# Shaping a minibinder against a Caulobacter HicB-like antitoxin

The target is a HicB-like antitoxin domain-containing protein from Caulobacter.

Target sequence: MRYFAIVESHDGEYGVSFPDLPGCVAMGATPEAALSNAVLALRDWSATYLRQEPLMPTPSSEQAVRQAYEGDIAPGAALALVALERPCLRVGC

Starting minibinder: MKKKRTYHVPYVIERNGRQIIRGKRYDADDFPSIEDLIKAIAEDEKNAKIVEVLESESGNYYISADSKDGDETIYFLISKREEN

Co-folded model of the target and the binder:
Amino acid sequence: MRYFAIVESHDGEYGVSFPDLPGCVAMGATPEAALSNAVLALRDWSATYLRQEPLMPTPSSEQAVRQAYEGDIAPGAALALVALERPCLRVGC
Amino acid sequence: MKKKRTYHVPYVIERNGRQIIRGKRYDADDFPSIEDLIKAIAEDEKNAKIVEVLESESGNYYISADSKDGDETIYFLISKREEN
């Protein structure tokens, strides 16, 4: 599954949030660091969420995300696509 | 020289389906426990009502709170720092 994330800067730091995943956030000193932390945050959030819910939220399309944020995505903000990947991909290798 | 510890807390304000991310810094010397920090963050946000506190397997805390007016939901993430 892949989720769109919004990367924005404030006060010389970068934050990443996921419109489909309330409370799944990450920060970093650079956009690259923030996105790396967002990959980890997505895994941690999903594991926590799936203890309480049977399924992950359905990912929104890019169009749906942009429509929700139309005209309100801050200047310099970027849209990123972040994959939720399982660490058990090595099983049976 | 002592290590300078700050909690750098990302938080999200959600209103009308839009999310705005911000960060705040808290001096760790002022908060001996995570519970003290969660209470302080809620007080800073005009005594927002804590709705849920979840601890992840990684030791992170996911907190949700409602604003007093009911117009906003505020989400906090408190992480254990590795580089401390």
């Amino acid at each position: 599954m892949r989720y769109f994330a919004i990367v924005e800067s404030h006060d010389g730091e970068y934050g990443v949030s996921f419109p489909d995943l309330p409370g799944c956030v990450a920060m970093g000193a650079t956009p690259e660091a923030a996105l790396s932390n967002a990959v980890l945050a997505l895994r941690d959030w999903s594991a926590t969420y799936l203890r309480q819910e049977p399924l992950m939220p359905t990912p929104s399309s890019e169009q749906a995300v942009r429509q929700a944020y139309e005209g309100d995505i801050a200047p310099g903000a970027a849209l990123a696509l972040v994959a939720l990947e399982r660490p058990c991909l090595r099983v049976g290798c | 020289m002592k290590k300078k510890r700050t909690y750098h807390v990302p938080y999200v304000i959600e209103r009308n389906g839009r999310q705005i991310i911000r960060g705040k810094r808290y001096d760790a010397d002022d908060f001996p426990s995570i519970e003290d920090l969660i209470k302080a963050i809620a007080e800073d946000e005009k005594n927002a009502k804590i709705v849920e506190v979840l601890e992840s397997e990684s030791g992170n805390y996911y907190i949700s709170a409602d604003s007093k007016d009911g117009d906003e939901t505020i989400y906090f993430l408190i992480s254990k720092r590795e580089e401390n």

All structures and binding effects here are computed rather than measured, and they may be mistaken.

## Side chains along the binder's sheet

Step 1 makes the substitution I21L in the binder's second strand, and predicted binding is essentially unchanged. Ile21 lies against target Glu8, Gly15, Val16, Val25 and Met27. Leucine, the same size but branched farther from the backbone, gives up Met27 and adds a backbone hydrogen bond to target His10. Nearby, binder Gln19 gains a bond to the backbone of target Phe18, while binder Val12 leaves target Val25. These exchanges appear to cancel, and the starting design remains the current lead.

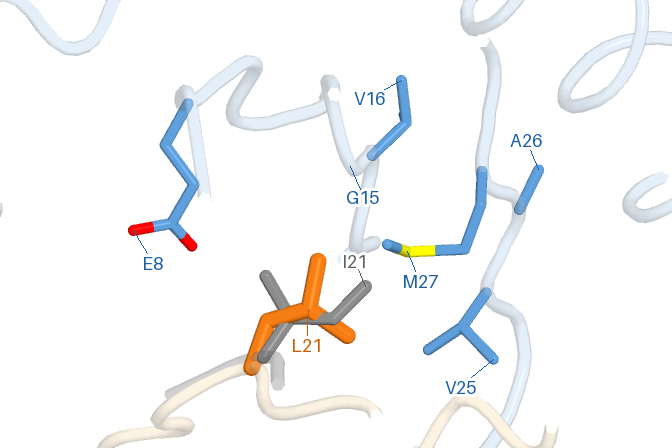
I21L beside target Glu8, Gly15, Val16, Val25, Ala26 and Met27, with the old side chain gray, the new one orange and target residues blue. Dashes in these pictures mark polar contacts in a single prediction; the text goes by what most predictions agree on, which may be fewer bonds.

Step 2, E52F in strand 3, gives a predicted loss and is dropped. Glu52 only grazes target Gln52, and the phenylalanine finds no lasting partner. Binder Ile21 and Leu77 both lose target Val25, and binder Gln19 loses its backbone bond to target Tyr69, suggesting that the ring disturbs the fit without adding anything.

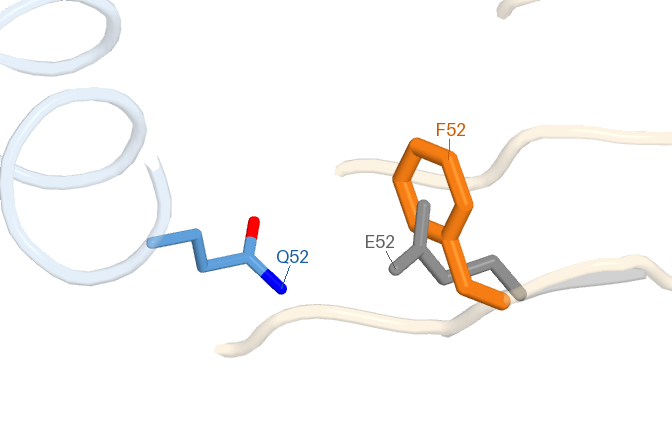
E52F with target Gln52.

In step 3, I78V in strand 5 leaves computed binding about level. Neither side chain makes steady contact with the target, so removing a methyl group seems to matter little. The current lead keeps Ile78.

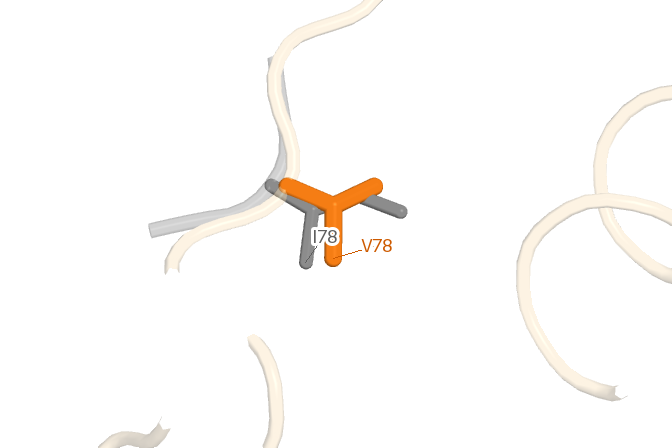
I78V, with no target residue close enough to draw.

## The target's helical face and charged side chains

With S56Y, in strand 3, the step 4 design is predicted to bind more weakly. Ser56 hydrogen-bonds to target Asp44, whereas tyrosine rests against Asp44 and Thr48 without that bond. Binder Asn60 also loses its bond to Asp44, and binder Leu54 comes away from target Thr48 and Gln52. A small hydroxyl probably serves the carboxylate where a large ring crowds its neighbors. Ser56 stays.

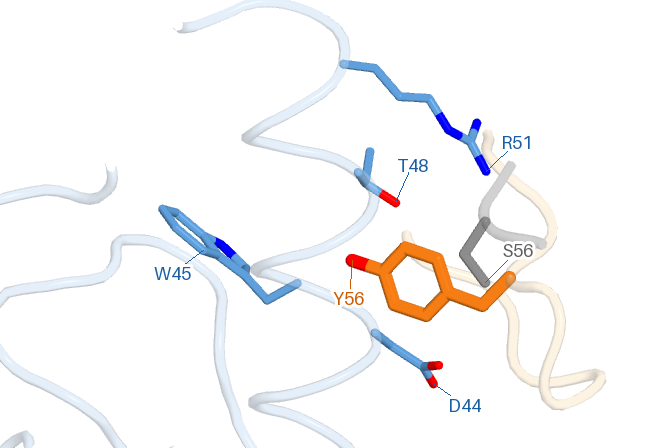
S56Y with target Asp44, Trp45, Thr48 and Arg51.

Step 5 tries R25Y in strand 2, with no appreciable change in the prediction. The salt bridge from Arg25 to target Glu13 becomes a hydrogen bond from tyrosine. A neutral donor apparently does about as well as a positive charge, and the arginine is retained.

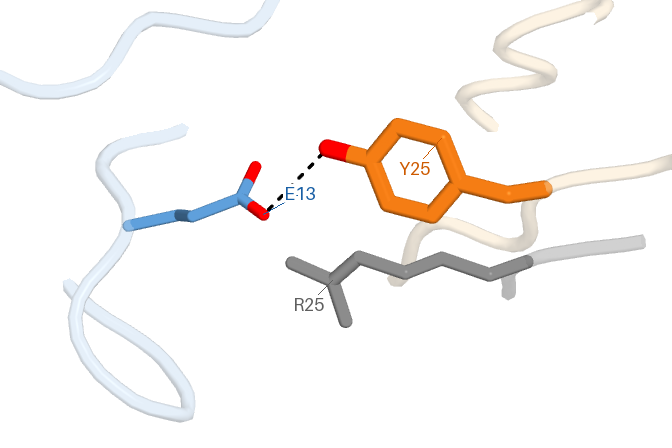
R25Y with target Glu13.

R18H, also in strand 2, comes out even in the prediction at step 6. Arg18 forms a salt bridge with target Asp72. Histidine hydrogen-bonds to that aspartate and lays its ring against it and target Tyr69, which may compensate for the lost charge pairing. The current lead is unchanged.

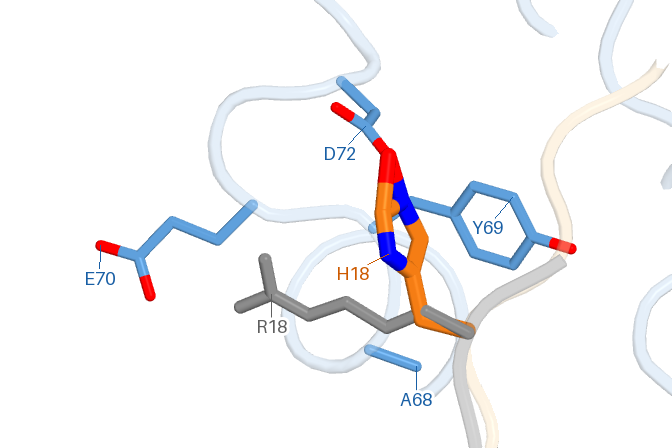
R18H with target Ala68, Tyr69, Glu70 and Asp72.

Computed binding goes down in step 7, with Y62N in strand 4. Tyr62 both hydrogen-bonds to target Asp44 and packs against Asp44 and Trp45. The shorter asparagine only brushes target Gly23 and Asp44, and binder Leu54 loses target Gln52. Polarity alone seems insufficient without the ring's reach and surface, so Tyr62 stays.

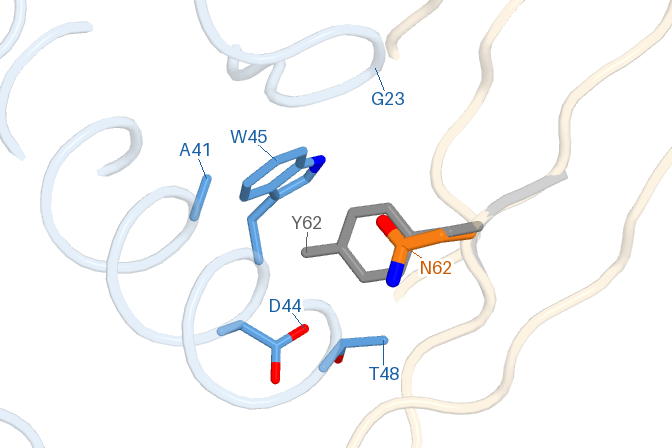
Y62N with target Gly23, Ala41, Asp44, Trp45 and Thr48.

Step 8, E55L in strand 3, brings neither a predicted gain nor a loss and is not adopted. Glu55 makes only marginal contact with target Arg51. Leu55 hydrogen-bonds to that arginine through its backbone, an interaction that does not require a leucine side chain.

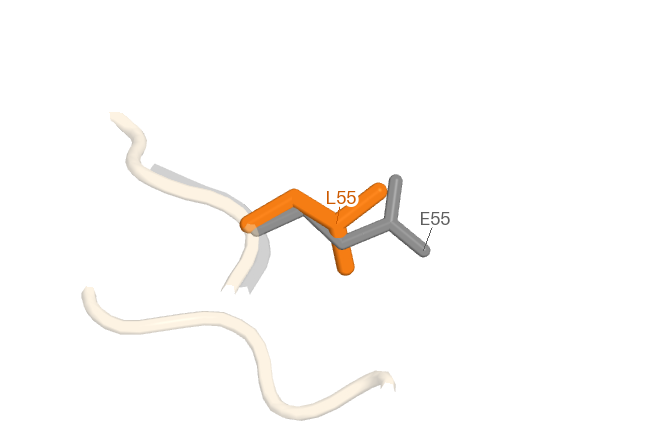
E55L, with no target residue within drawing distance.

## The surface around target Gly15 and Met27

Step 9 combines E14V/I21L/G23L/K80V and comes out ahead in the prediction. In strand 2, binder Gly23 hardly reaches target Met27, but Leu23 covers target His10, Gly15 and Met27. Binder Leu21 keeps target Glu8 and Gly15 while releasing Val16, Val25 and Met27. Val14 in strand 1 gives up a glancing contact with target Pro22, and position 80 in strand 5 stays clear of the target.

Elsewhere, binder Pro10 gains target Ala26 and binder Gln19 bonds to the backbone of target Phe18, while binder Val12 and Arg22 lose their packing on target Val25 and His10, respectively. Leu23 plausibly fills space left open by glycines on both partners, but the step isolates no single substitution. All four enter the current lead.

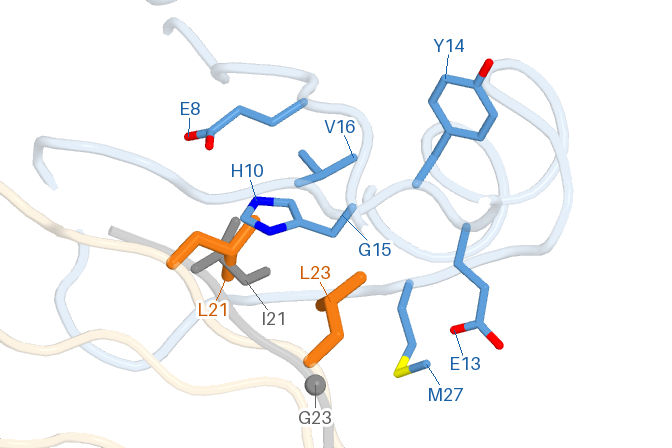
I21L/G23L with target Glu8, His10, Glu13, Tyr14, Gly15, Val16 and Met27.

For H8L/Q19L/E57D/N60W, step 10 returns a large predicted loss. In strand 1, Leu8 loses the histidine's contact with target Met27. In strand 2, Leu19 touches target Ser17 and Pro19 and keeps its backbone bond to target Tyr69, but it cannot reproduce the glutamine's bonds to the backbone of target Phe18 and Pro19. In strand 4, Trp60 trades a hydrogen bond to target Asp44 for packing on Ala41 and Asp44.

Asp57, in a loop, does gain a salt bridge to target Arg51, but binder Pro10 and Leu23 lose some of their packing. Stripping hydrogen-bond partners from the target is a likely cost, though the blame cannot be divided. The set is discarded.

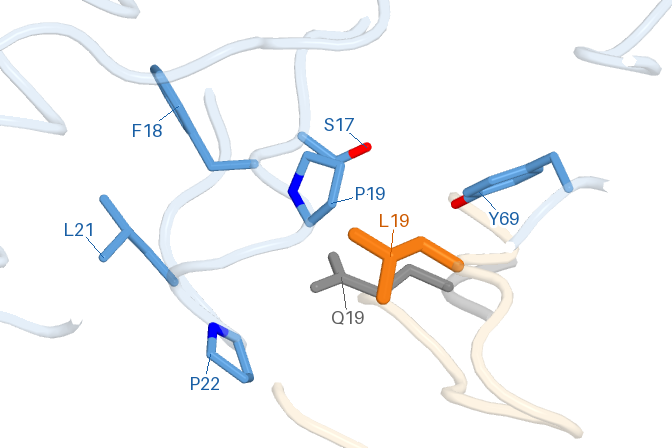
Q19L with target Ser17, Phe18, Pro19, Leu21, Pro22 and Tyr69.

H8I alone, in step 11, falls behind the current lead in the prediction. Isoleucine still meets target Met27, and binder Leu21 picks up target His10 and Val25. However, binder Pro10 loses target Ala26 and binder Leu23 loses target Gly15. The substitution may shift how the neighboring side chains settle, and His8 is kept.

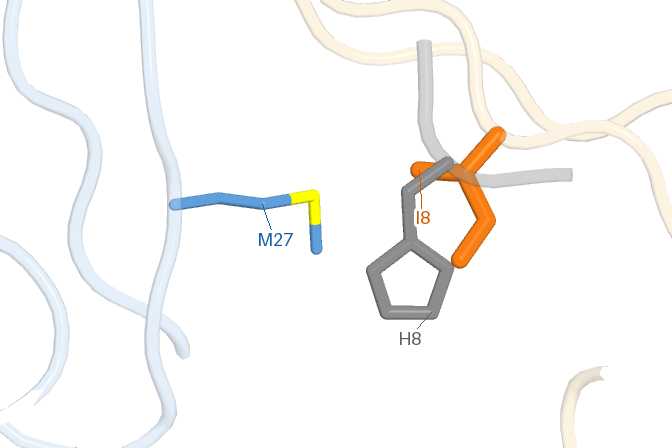
H8I with target Met27.

Step 12 introduces P10I in strand 1, and computed binding drops sharply. Pro10 sits against target Val25, Ala26 and Met27. With isoleucine, the complex cannot be modelled reliably, so there are no new contacts to interpret. Proline's compact ring and restricted backbone may help shape this strand, and it remains in place.

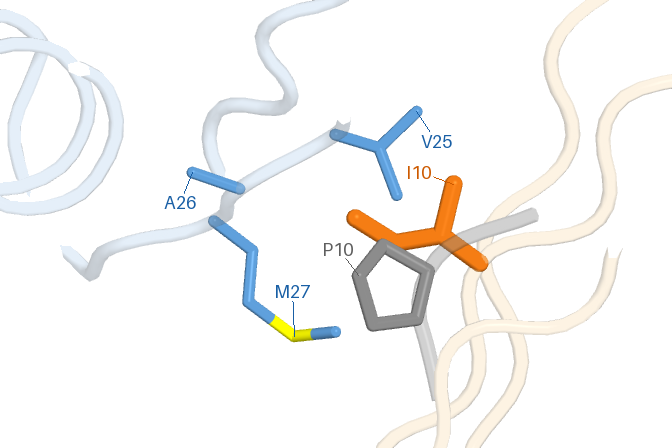
P10I with target Val25, Ala26 and Met27.

E55A in strand 3 makes little difference to predicted binding in step 13 and is set aside. Like leucine earlier, alanine replaces a faint contact with target Arg51 with a backbone hydrogen bond to it. Three quite different side chains fare alike here, suggesting that the target asks little of this one.

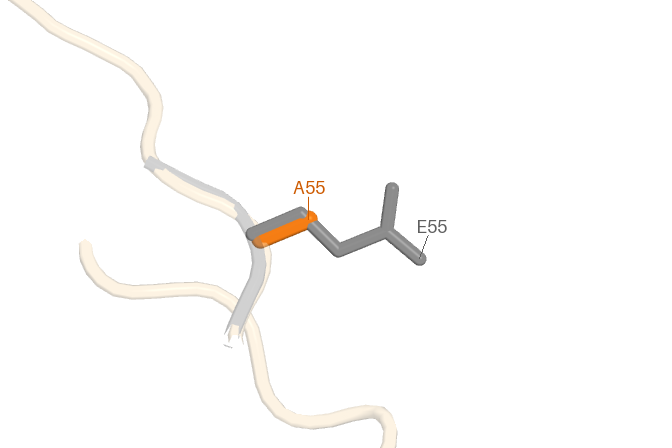
E55A, with no target residue near enough to show.

## The amino terminus and first strand

Step 14, M1G at the binder's amino terminus, produces a predicted gain and becomes the current lead. Neither methionine nor glycine has a steady hold on the target. Binder Tyr62 gains a hydrogen bond to the backbone of target Trp45, but the contacts do not explain how position 1 would cause this.

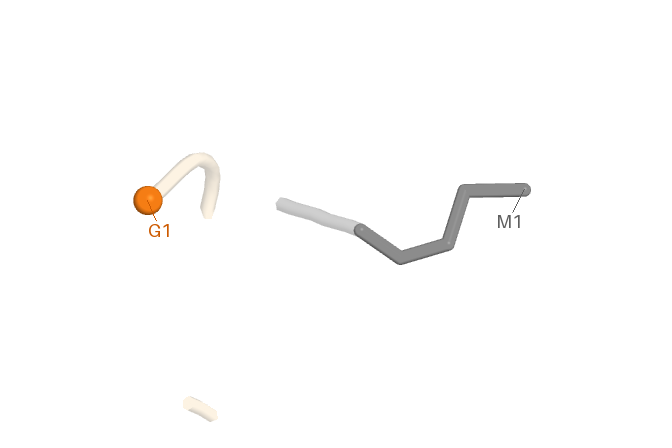
M1G, with the old binder laid onto the new pose and no target residue close enough to draw.

The H8Y design of step 15 is predicted to bind more weakly and is not kept. Tyrosine maintains the contact with target Met27, but binder Arg25 loses its own. Since isoleucine also fell behind while touching Met27, that contact alone is evidently not enough. Histidine may have the size and shape that best accommodate its neighbors.

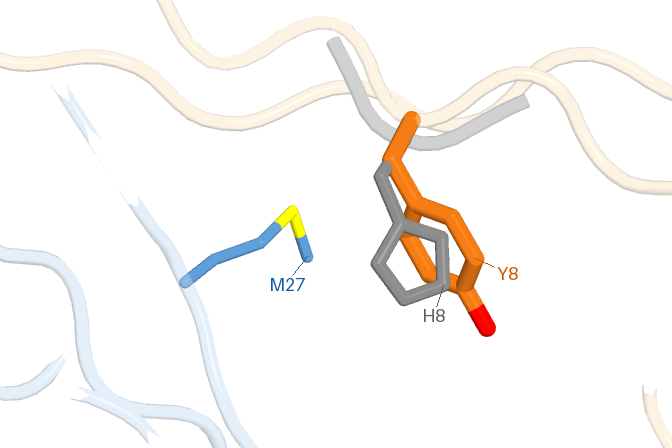
H8Y with target Met27.

In step 16, T6I in strand 1 yields a large predicted gain and joins the current lead. Neither residue makes sustained contact with the target, so the contacts offer no explanation. Isoleucine keeps threonine's strand-favoring branched shape while replacing its hydroxyl with hydrocarbon. It might steady the binder's own fold, though this is conjecture.

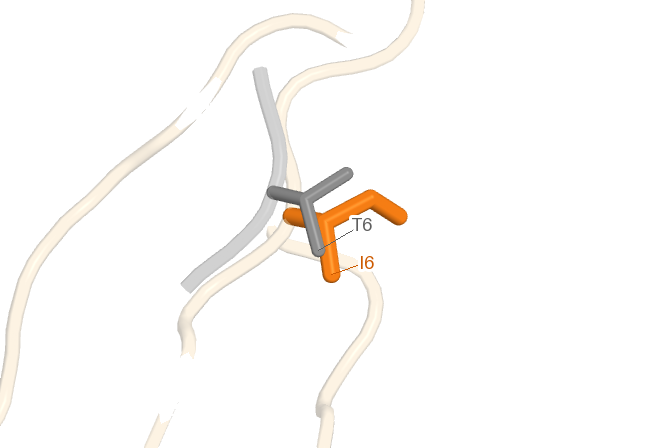
T6I, with no target residue close enough to appear.

## The target strand from Val25 to Met27

Step 17 makes L77N in strand 5, and computed binding goes down steeply. Leu77 packs against target Val25, whereas asparagine hydrogen-bonds to that residue's backbone. Binder Arg18 also loses target Tyr69, and binder Leu21 loses target Val16. The new bond seems a poor exchange for nonpolar cover over the valine, so Leu77 stays.

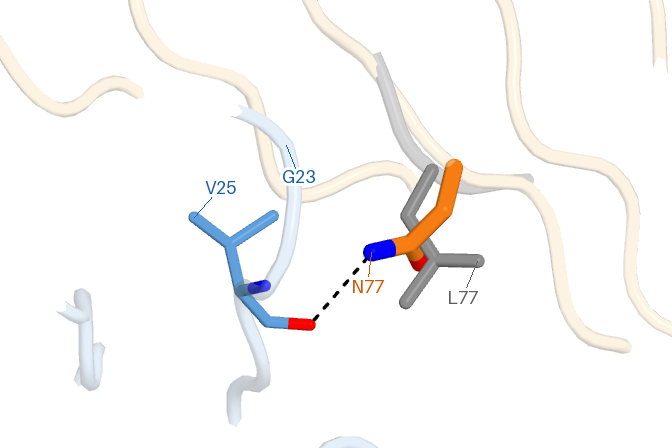
L77N with target Gly23 and Val25.

V9K in strand 1 comes out far behind in the prediction at step 18. Val9 scarcely reaches target Met27, while lysine lies against it and forms a salt bridge with target Glu13. Binder Tyr11 gains target Val25 and Ala26, and binder Tyr62 gains target Thr48. Yet binder Pro10 loses target Ala26 and Met27, and binder Leu21 loses target Val16. The strand appears to reseat itself at a cost the new contacts do not repay. Val9 is retained.

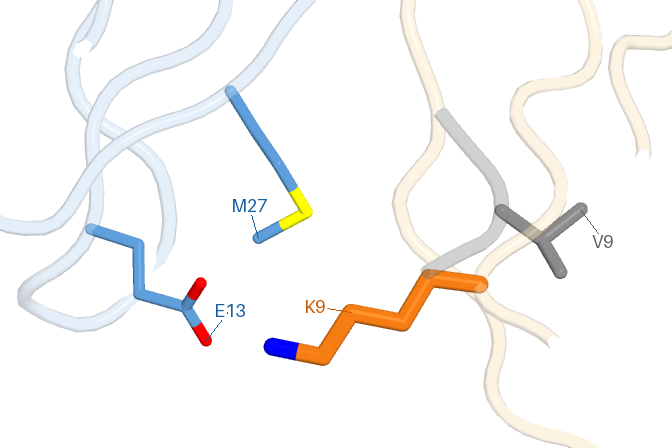
V9K with target Glu13 and Met27.

Step 19 applies P10I/Q19W/S58K/L77A, resulting in a large predicted loss. Ile10 here touches the same target residues as proline. Trp19 packs against target Ile6 and Tyr69 but forfeits the hydrogen bonds to target Phe18, Pro19 and Tyr69. Lys58, in a loop, loses the serine's bond to target Asp44 despite its complementary charge, and Ala77 is too short to do more than skim target Gly23 and Val25.

Binder Leu21 gains a backbone bond to target His10, but it and binder His8 and Arg18 each lose packing. P10I was costly alone, and the other substitutions may add to the damage. None is carried forward.

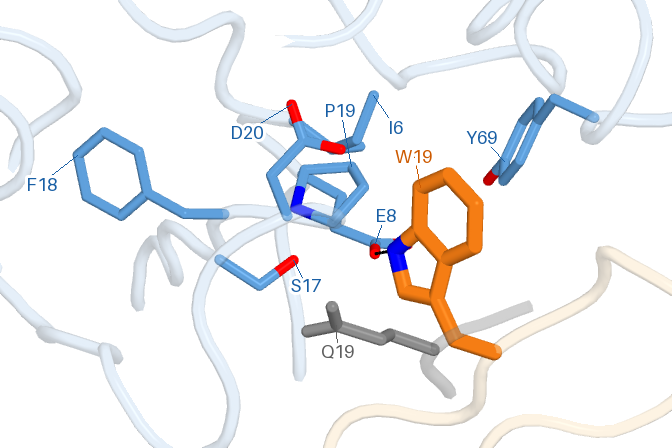
Q19W with target Ile6, Glu8, Ser17, Phe18, Pro19, Asp20 and Tyr69.

## What the target asks of a binder

The best design overall is the current lead from step 16, carrying M1G/T6I/E14V/I21L/G23L/K80V. It is predicted to bind much more tightly than the starting design, and its interface is modelled with confidence.

Final sequence: GKKKRIYHVPYVIVRNGRQILRLKRYDADDFPSIEDLIKAIAEDEKNAKIVEVLESESGNYYISADSKDGDETIYFLISVREEN

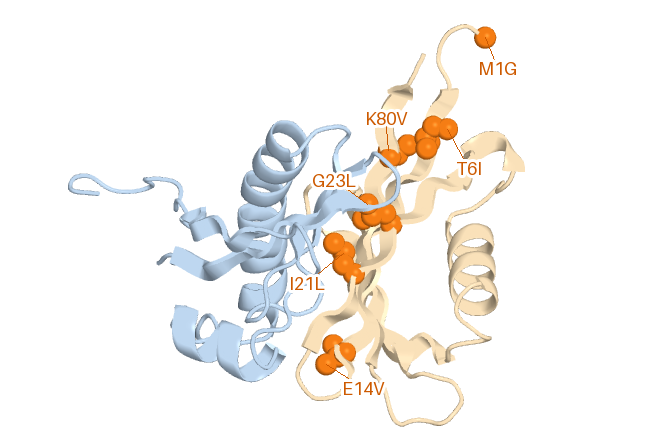
The final complex, with the target pale blue, the binder pale orange and the side chains that differ from the start as orange spheres.

The predictions favor close, largely nonpolar packing across the target's strands. Binder Pro10 covers target Val25 through Met27, supported by binder His8 at Met27 and a full-sized hydrophobic side chain, Leu77, at Val25. Binder Leu21 and Leu23 lie over target Gly15 and its surroundings, and position 21 also accepts isoleucine.

Around target Asp44, they favor well-placed neutral hydrogen-bond donors: binder Ser56, Ser58, Asn60 and Tyr62, whose ring also meets target Trp45. Binder Gln19 supplies an amide to the target backbone at Phe18 and Pro19, although it was replaced only in combinations. Binder Arg18 and Arg25 pair with target acids, but histidine and tyrosine, respectively, do about as well in the prediction.

The predictions argue against large rings at binder positions 52 and 56, a short side chain at 62, a polar one at 77 and lysine at 9, and against the replacements tried for His8 and Pro10. They favor Gly1 and especially Ile6 in the binder, even though neither makes steady contact with the target.